Biochemist: The target is a lipoyl-binding domain-containing protein from Bilateria, with the sequence: MHFHPKALKDVKGQIGAPMPGKVVDIKVKEGSRIEKGKQLCVLSAMKMETVVNSPMSGTIKKIYITRDMHLEGDDLILEIE

The starting antibody Fv, numbered sequentially along each chain, is: VH: EVQLLESGGGLVQPGGSLRLSCAASGFFFDNGIMMWVRQAPGKGLEWVSGINDQNDEAVYADSVKGRFTISRDNSKNTLYLQMNSLRAEDTAVYYCAYFFWDIVTGTFENIWGQGTMVTVSS VL: DIQMTQSPSTLSASVGDRVTITCRASQSIGTSLAWYQQKPGKAPKLLIYKATTLQSGVPSRFSGSGSGTEFTLTISSLQPDDFATYYCQQLFDDTTFGQGTKVEIK

Predicted complex (target, then binder):
């Protein structure tokens, strides 16, 4: 059984998976200062690699994913503060 | 107005080639997957090929692998499908589609063209 | 390759009826499923994604349910505009469509 926290839509800075996919790479680490548009991670979706970019500037608070993890839609990737 | 418009369909003999185009207007391909989906007369939908708009990574259905090539031209905001070694079973309406995800809102959206007919017949 | 099987293939119903269409996956796909409506001569229209999420602009009489291997599309009260063919699509690892369910109004 897959169990992973979901990104809450009313909590700013919670970044969820836009669609199901496998984590191929993680481009940031906790504590990193990042700008809007920074690449956060790479997912394999529909057998194609898709980069998830940050919608906001801030500092990476916590990362909830690891390489090779399979995510479902809205699964929490990371938090930005 | 957001639109996808396919062109390049027509009648072709078995073994022939065609190049389909799909022009986007009212938006730019950005952070999504462009794809071709076909539908033979009276039949269901069949995914054909997709390409990532970030890095041009392409994937193909087994039925067309080696014969079809998906590509795009960013400067023209246009998706292409080069179809070689055409067979009667490739006869279909070919739809261009753009699937994109809004990471902030968590919404999944898609845009479809109206399709272009390809007929492979002697 | 994940196979999607829809049932029934054809369904006849009257305006006002509750209509249920099922889609079964050959392996678990979580909630990575979309539903489409297609009318003759037109491109497919997205109704539902993530198995249960209604697309903006789609009437609330449409709803989706299920996870894993079994999914349902329900039209709570069939309207004349709902006469169409419906497809499911899995988006788990690759993508494939079900064979379609034609809804005919009597």
């Amino acid at each position: 059984m897959h169990f992973h926290p979901k990104a809450l839509k009313d909590v700013k800075g919670q970044i969820g998976a836009p669609m199901p996919g496998k984590v191929v790479d993680i481009k940031v680490k906790e504590g990193s200062r990042i700008e809007k548009g920074k690449q956060l991670c790479v997912l394999s979706a529909m057998k194609m690699e898709t980069v998830v970019n940050s919608p906001m500037s801030g500092t990476i608070k916590k990362i909830y994913i690891t390489r090779d993890m399979h995510l479902e839609g809205d699964d929490l990737i990371l938090e930005i503060e | 107005e957001v639109q996808l418009l396919e062109s390049g369909g027509g009648l072709v003999q078995p073994g022939g080639s065609l190049r389909l185009s799909c022009a986007a207007s009212g938006f730019f391909f950005d952070n999504g997957i462009m794809m071709w989906v076909r539908q033979a007369p009276g039949k269901g939908l069949e995914w054909v090929s997709g390409i990532n708009d970030q890095n041009d990574e392409a994937v193909y259905a087994d039925s067309v692998k080696g014969r079809f090539t998906i590509s795009r031209d960013n400067s023209k905001n246009t998706l292409y499908l080069q179809m070689n070694s055409l067979r009667a079973e490739d006869t279909a309406v070919y739809y261009c589609a753009y699937f994109f995800w809004d990471i902030v809102t968590g919404t999944f959206e898609n845009i479809w063209g109206q399709g272009t007919m390809v007929t492979v017949s002697s | 390759d994940i196979q999607m099987t829809q049932s029934p293939s054809t369904l006849s119903a009257s305006v006002g009826d509750r209509v249920t269409i099922t889609c079964r996956a050959s392996q678990s796909i979580g909630t990575s499923l979309a539903w489409y409506q297609q009318k003759p001569g037109k491109a497919p229209k997205l109704l539902i994604y993530k198995a249960t999420t209604l697309q903006s602009g789609v009437p609330s009489r449409f709803s989706g349910s299920g996870s894993g291997t079994e999914f349902t599309l329900t039209i709570s009260s069939l309207q004349p505009d709902d006469f169409a063919t419906y497809y499911c699509q899995q988006l788990f690892d690759d993508t494939t469509f079900g064979q379609g369910t034609k809804v005919e109004i009597k």

Structural biologist: All the structures and binding changes here are computed predictions, with no measurement to confirm them.

Biochemist: Using H: and L: for the heavy and light chains, and no prefix for the target, what happens with H:Asn52 to Arg, H:Asn55 to His and L:Lys50 to Asn?

Structural biologist: Predicted affinity decreases. Neither this design nor the starting one can be placed reliably on the target, so contacts cannot explain why. The starting antibody remains the parent, the best design so far, on which the next mutations are made.

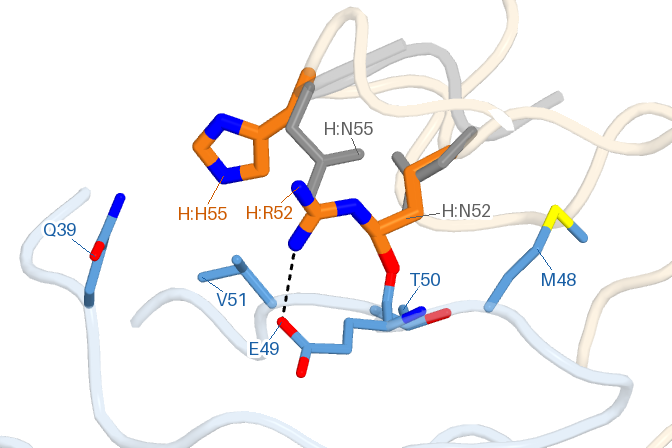
H:Asn52 to Arg and H:Asn55 to His near target Met48 through Val51, with old side chains gray, new ones orange and target residues blue. These views use one predicted model apiece and draw its polar contacts as dashes; the text follows the consensus of the predictions, so the two can differ.

Biochemist: What about H:Asn52 to Tyr?

Structural biologist: It comes out behind in the prediction. An aromatic ring replaces a small amide in CDR-H2, but with the binding mode still uncertain, I cannot give a structural reason.

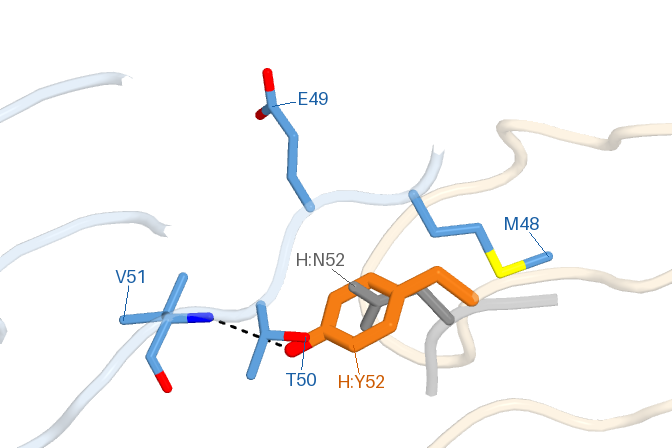
H:Asn52 to Tyr, with target Met48, Glu49, Thr50 and Val51.

Biochemist: And H:Trp101 to Tyr, in CDR-H3?

Structural biologist: That is expected to reduce affinity. The side chain becomes smaller and more polar, though again there is no dependable interface to interpret.

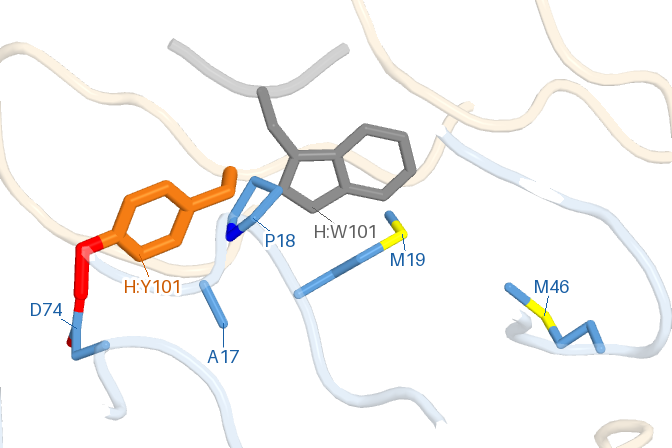
H:Trp101 to Tyr near target Pro18, Met19, Met46 and Asp74.

Biochemist: How do H:Asn31 to Arg, H:Gly106 to Arg, L:Thr31 to Ser and L:Lys50 to Val fare together?

Structural biologist: The design comes out behind in the prediction, so the parent stays. Its placement is unresolved too, and no single mutation can be blamed.

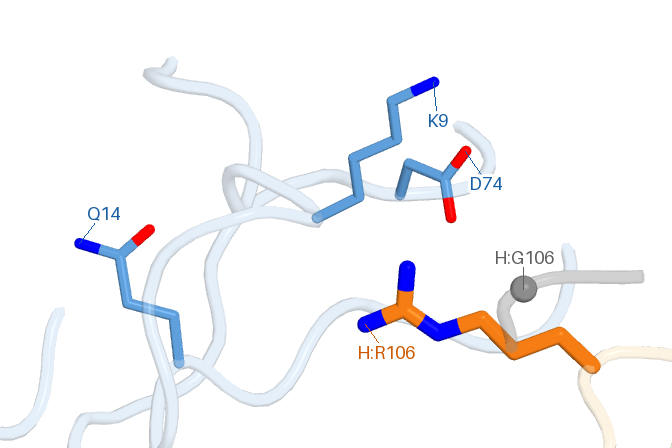
H:Gly106 to Arg, with target Lys9, Gln14 and Asp74.

Biochemist: What does H:Glu57 to Ser do?

Structural biologist: Predicted affinity increases, and this becomes the parent. The antibody now adopts a well-defined position, with H:Ser57 in CDR-H2 resting against Met48. Perhaps the longer, charged glutamate fits poorly beside that methionine and the acidic Glu49.

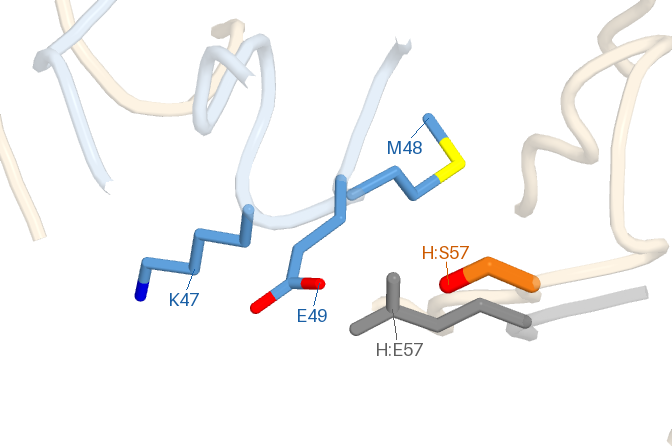
H:Glu57 to Ser beside target Lys47, Met48 and Glu49.

Biochemist: And H:Ser57 to Thr at the same position?

Structural biologist: Predicted affinity decreases sharply, so serine stays. Where the parent has a contact with Met48, this design has no trustworthy binding mode. Threonine keeps the hydroxyl, which suggests that its extra methyl group is hard to accommodate.

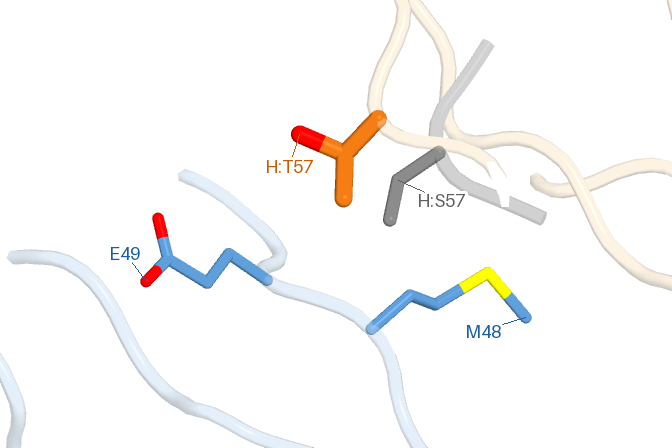
H:Ser57 to Thr, with target Met48 and Glu49.

Biochemist: How does H:Trp101 to Tyr behave on this parent?

Structural biologist: It comes out far behind in the prediction. Tryptophan lies against Pro18, Met19 and Pro20, and with tyrosine the complex becomes uncertain. Prolines pack well on aromatic faces, so this parent may depend on the broader ring.

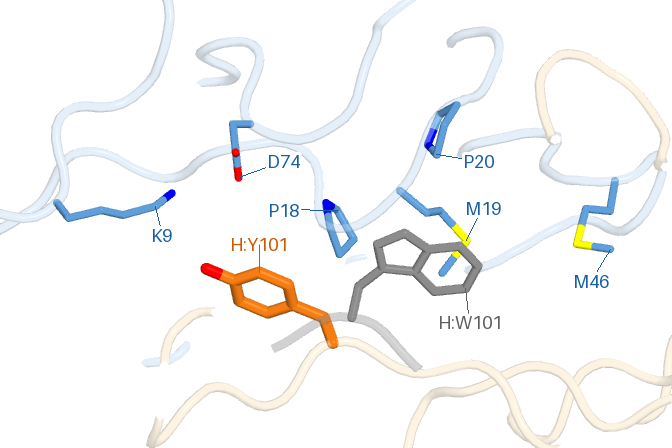
H:Trp101 to Tyr overlaid on the parent's pose, near target Pro18, Met19, Pro20 and Asp74.

Biochemist: What about H:Ile33 to Thr, in CDR-H1?

Structural biologist: It is expected to reduce affinity greatly. Isoleucine nestles against Met46 and Met48, whereas the threonine design has no settled position. A shorter, polar side chain probably covers those greasy methionines less well.

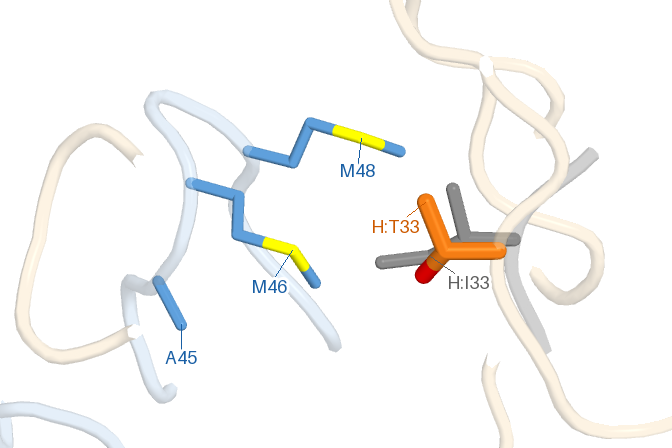
H:Ile33 to Thr, with target Ala45, Met46 and Met48.

Biochemist: And H:Gln54 to Gly?

Structural biologist: There is a large decrease in predicted affinity. This CDR-H2 glutamine touches Val51 and hydrogen-bonds to its backbone. Glycine removes the side chain and may loosen the loop, either of which could explain why the docking becomes unreliable.

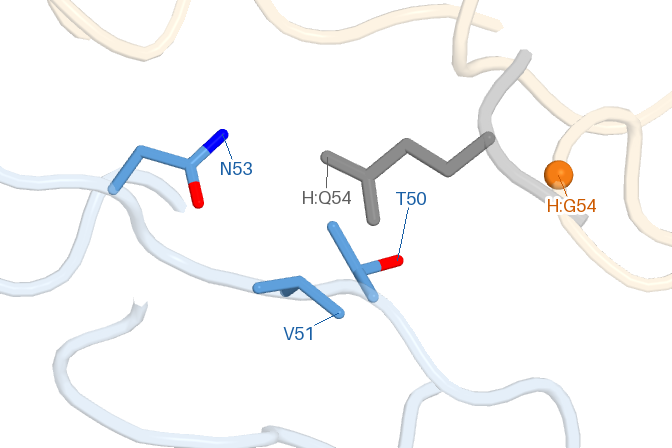
H:Gln54 to Gly near target Thr50, Val51 and Asn53.

Biochemist: What comes of combining H:Asn52 to Tyr, H:Trp101 to Tyr and L:Leu91 to Ile?

Structural biologist: The design comes out ahead in the prediction, and all three are carried forward. At H:52, a hydrogen bond to the Glu49 backbone gives way to one with the Val51 backbone, plus packing against Thr50. H:Tyr101 keeps Pro18, gives up Met19 and Pro20, and hydrogen-bonds to Asp74. In CDR-L3, L:Ile91 retains Met46 and adds Pro20.

Nearby, H:Ser57 gains a hydrogen bond to the Glu49 backbone, L:Asp93 forms a salt bridge with Lys47, H:Ile33 trades Met46 for Thr50, and H:Gln54 leaves Val51. Each tyrosine alone is unfavorable on earlier parents, so context seems to matter. L:Ile91 may compensate at Pro20, but no design isolates its effect.

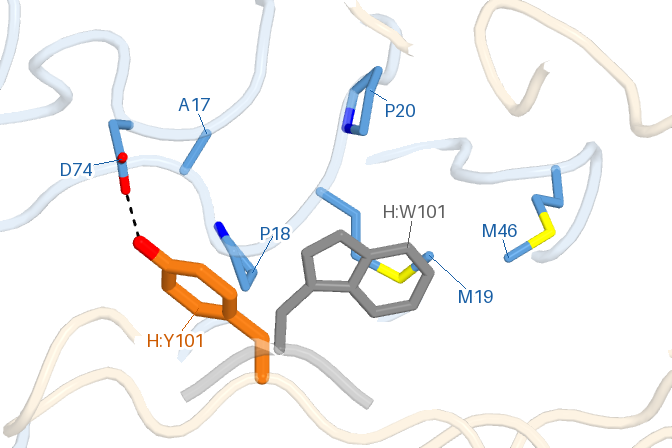
H:Trp101 to Tyr, with target Pro18, Met19, Pro20 and Asp74.

Biochemist: What does H:Gly106 to Phe do?

Structural biologist: Predicted affinity increases greatly, giving a new parent. Glycine only grazes Lys9, while phenylalanine reaches from CDR-H3 across Ala7, Leu8, Lys9 and Asp74, probably burying surface that was left open. Its neighbors gain packing as well: H:Tyr101 with Asp74, H:Ile103 with Pro18 and H:Val104 with Pro55. L:Lys50, however, stops packing against Asp74.

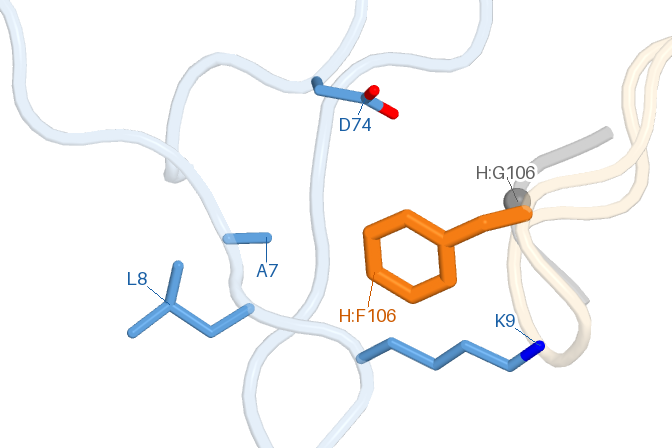
H:Gly106 to Phe beside target Ala7, Leu8, Lys9 and Asp74.

Biochemist: And H:Ser57 to Gly?

Structural biologist: That comes out far behind in the prediction, without a clear binding mode. The parent's serine touches Met48 and hydrogen-bonds to the Glu49 backbone. Taken with glutamate and threonine, this suggests a narrow fit, with glycine too small or too flexible.

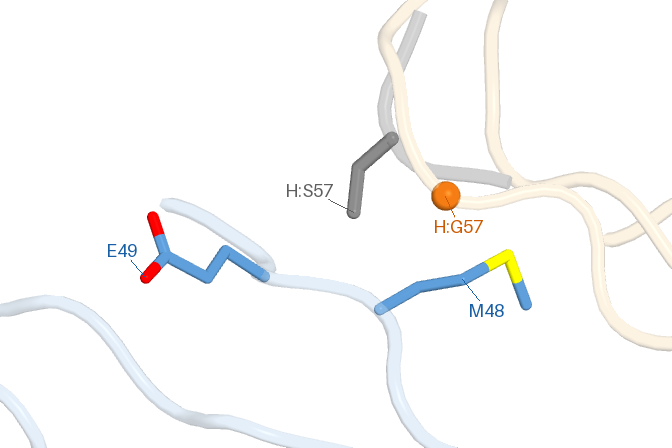
H:Ser57 to Gly, with target Met48 and Glu49.

Biochemist: How about H:Tyr52 to Asn with H:Phe106 to Tyr?

Structural biologist: The pair is expected to reduce affinity substantially. H:Asn52 keeps Met48 and hydrogen-bonds to Thr50 and the Glu49 backbone, but loses the ring's packing against Thr50 and its bond to Val51. H:Tyr106 keeps Ala7 and Lys9 and bonds to the Gln14 backbone, but leaves Leu8 and Asp74. H:Gln54 returns to Val51, and L:Lys50 to Asp74. The new polar contacts apparently fail to repay the lost packing, though I cannot divide the cost between the mutations.

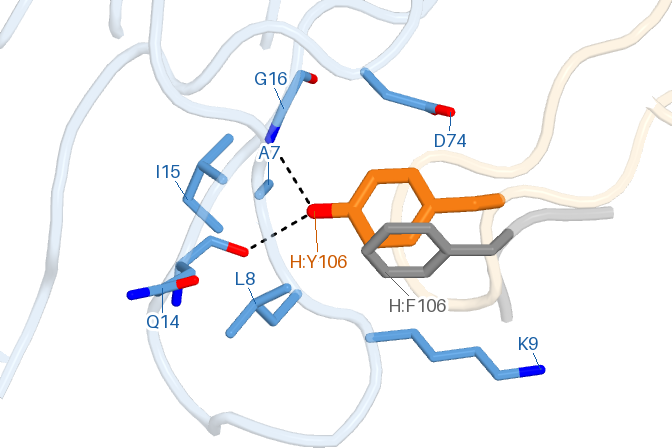
H:Phe106 to Tyr near target Ala7, Leu8, Lys9, Gln14 and Asp74.

Biochemist: What happens with L:Asp94 to Asn?

Structural biologist: Predicted affinity decreases. The CDR-L3 aspartate sits against Lys47, while asparagine only brushes Met46 and Lys47. Since the two are similar in shape, the likely loss is the negative charge beside that lysine.

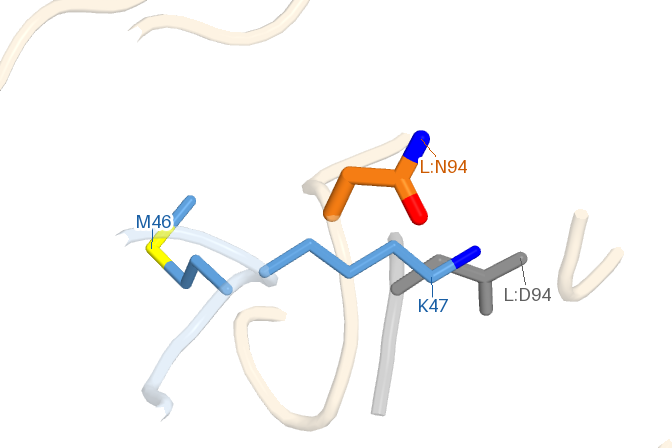
L:Asp94 to Asn, with target Met46 and Lys47.

Biochemist: And a design with H:Gly50 to Ala, H:Phe106 to Arg, L:Gly30 to Trp and L:Ile91 to Phe?

Structural biologist: It falls far behind in the prediction and cannot be placed with confidence. The parent's glycines at H:50 and L:30 only skim Met48 and Glu72, respectively, but H:Phe106 covers the patch around Leu8, and L:Ile91 meets Pro20 and Met46. Positive charge near Lys9 or crowding by the larger residues could be responsible, and this design cannot separate them.

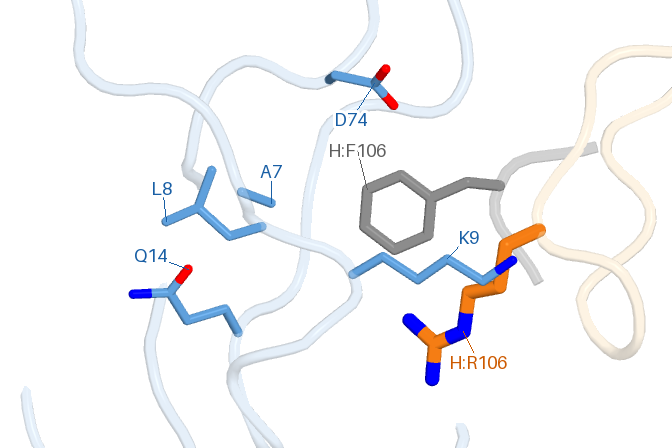
H:Phe106 to Arg overlaid on the parent's pose, near target Ala7, Leu8, Lys9 and Asp74.

Biochemist: What about H:Val59 to His?

Structural biologist: Predicted affinity decreases steeply, leaving the parent unchanged. This CDR-H2 valine leans on Lys47 and Met48, and histidine leaves the complex poorly defined. A larger, polar ring may not suit the space that a compact hydrophobic group fills.

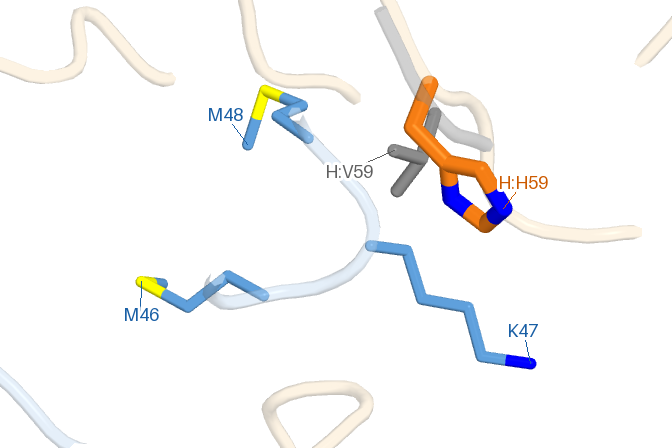
H:Val59 to His beside target Met46, Lys47 and Met48.

Biochemist: How do H:Asn31 to Asp and L:Phe92 to Trp fare?

Structural biologist: Together they are expected to enhance affinity, and both are kept. L:Trp92 preserves the packing against His70 and the hydrogen bond from its own backbone, while its larger ring also reaches Glu72. In CDR-H1, H:Asp31 loses asparagine's bond to the Val51 backbone and makes only glancing contact with Val51 and Asn53. The added packing may outweigh that loss, but neither mutation appears alone.

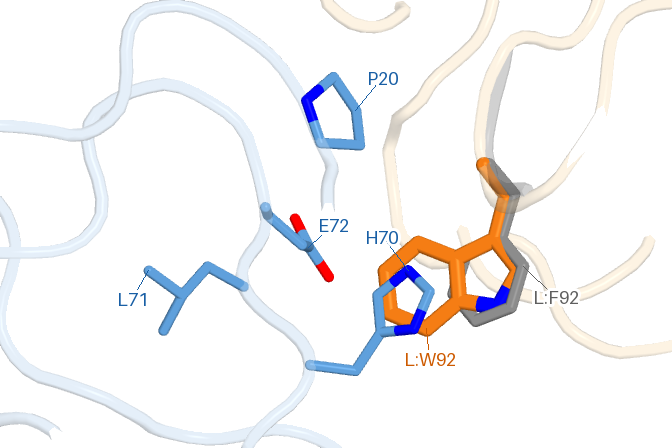
L:Phe92 to Trp, with target Pro20, His70, Leu71 and Glu72.

Biochemist: And H:Phe99 to Tyr, H:Thr105 to Ile, H:Phe108 to Leu and L:Gly30 to Arg?

Structural biologist: This design comes out ahead in the prediction and becomes the parent. Where glycine scarcely reaches Glu72, L:Arg30 in CDR-L1 lies along it, forms salt bridges with Glu72 and Asp75, and hydrogen-bonds to the His70 backbone. H:Tyr99 meets Met19, whereas phenylalanine has no lasting contact. H:105 still only grazes Lys9, H:108 still has no consistent partner, and H:Met35 loses Met46. Charge pairing and the new packing are plausible contributors, although the gain belongs to the whole set.

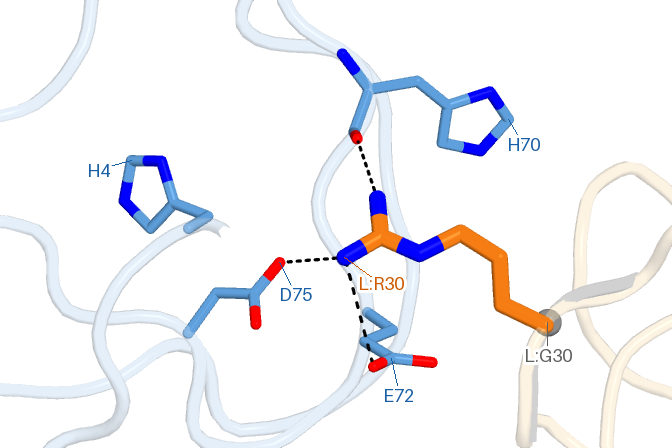
L:Gly30 to Arg near target His70, Glu72 and Asp75.

Biochemist: Which design is best overall?

Structural biologist: That last one, which comes out far ahead of the start in the prediction and has a confidently modelled interface. It carries H:Asp31, H:Tyr52, H:Ser57, H:Tyr99, H:Tyr101, H:Ile105, H:Phe106, H:Leu108, L:Arg30, L:Ile91 and L:Trp92.

Its sequence is: VH: EVQLLESGGGLVQPGGSLRLSCAASGFFFDDGIMMWVRQAPGKGLEWVSGIYDQNDSAVYADSVKGRFTISRDNSKNTLYLQMNSLRAEDTAVYYCAYYFYDIVIFTLENIWGQGTMVTVSS VL: DIQMTQSPSTLSASVGDRVTITCRASQSIRTSLAWYQQKPGKAPKLLIYKATTLQSGVPSRFSGSGSGTEFTLTISSLQPDDFATYYCQQIWDDTTFGQGTKVEIK

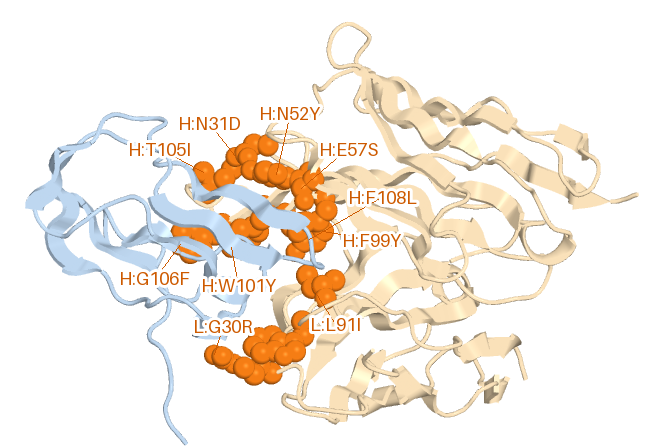
The whole final complex, with the target pale blue, the binder pale orange and side chains that differ from the start as orange spheres.

Biochemist: So what does this target want from a binder?

Structural biologist: Around Met46 and Met48, the predictions favor compact hydrophobic side chains, as in H:Ile33, H:Val59 and L:Ile91. Along the adjoining strand they favor hydrogen bonds to the target backbone, from H:Ser57 and H:Asn55 to Glu49 and from H:Tyr52 to Val51.

Aromatic rings cover much of the rest: H:Phe106 over Ala7 through Lys9, H:Tyr101 against Pro18 and Asp74, H:Tyr99 at Met19, and L:Trp92 across Pro20 and His70 through Glu72. The favored charges are complementary, with L:Asp93 and L:Asp94 near Lys47, L:Arg30 facing Glu72 and Asp75, and L:Lys50 paired with Asp74.

H:Ser57 and H:Phe106 have the clearest support from single mutations. The other gains come in groups, and the tyrosines at H:52 and H:101 are favored only in combination. The predictions argue against enlarging or removing the serine side chain at H:57, putting polar threonine at H:33 or histidine at H:59, and neutralizing L:Asp94.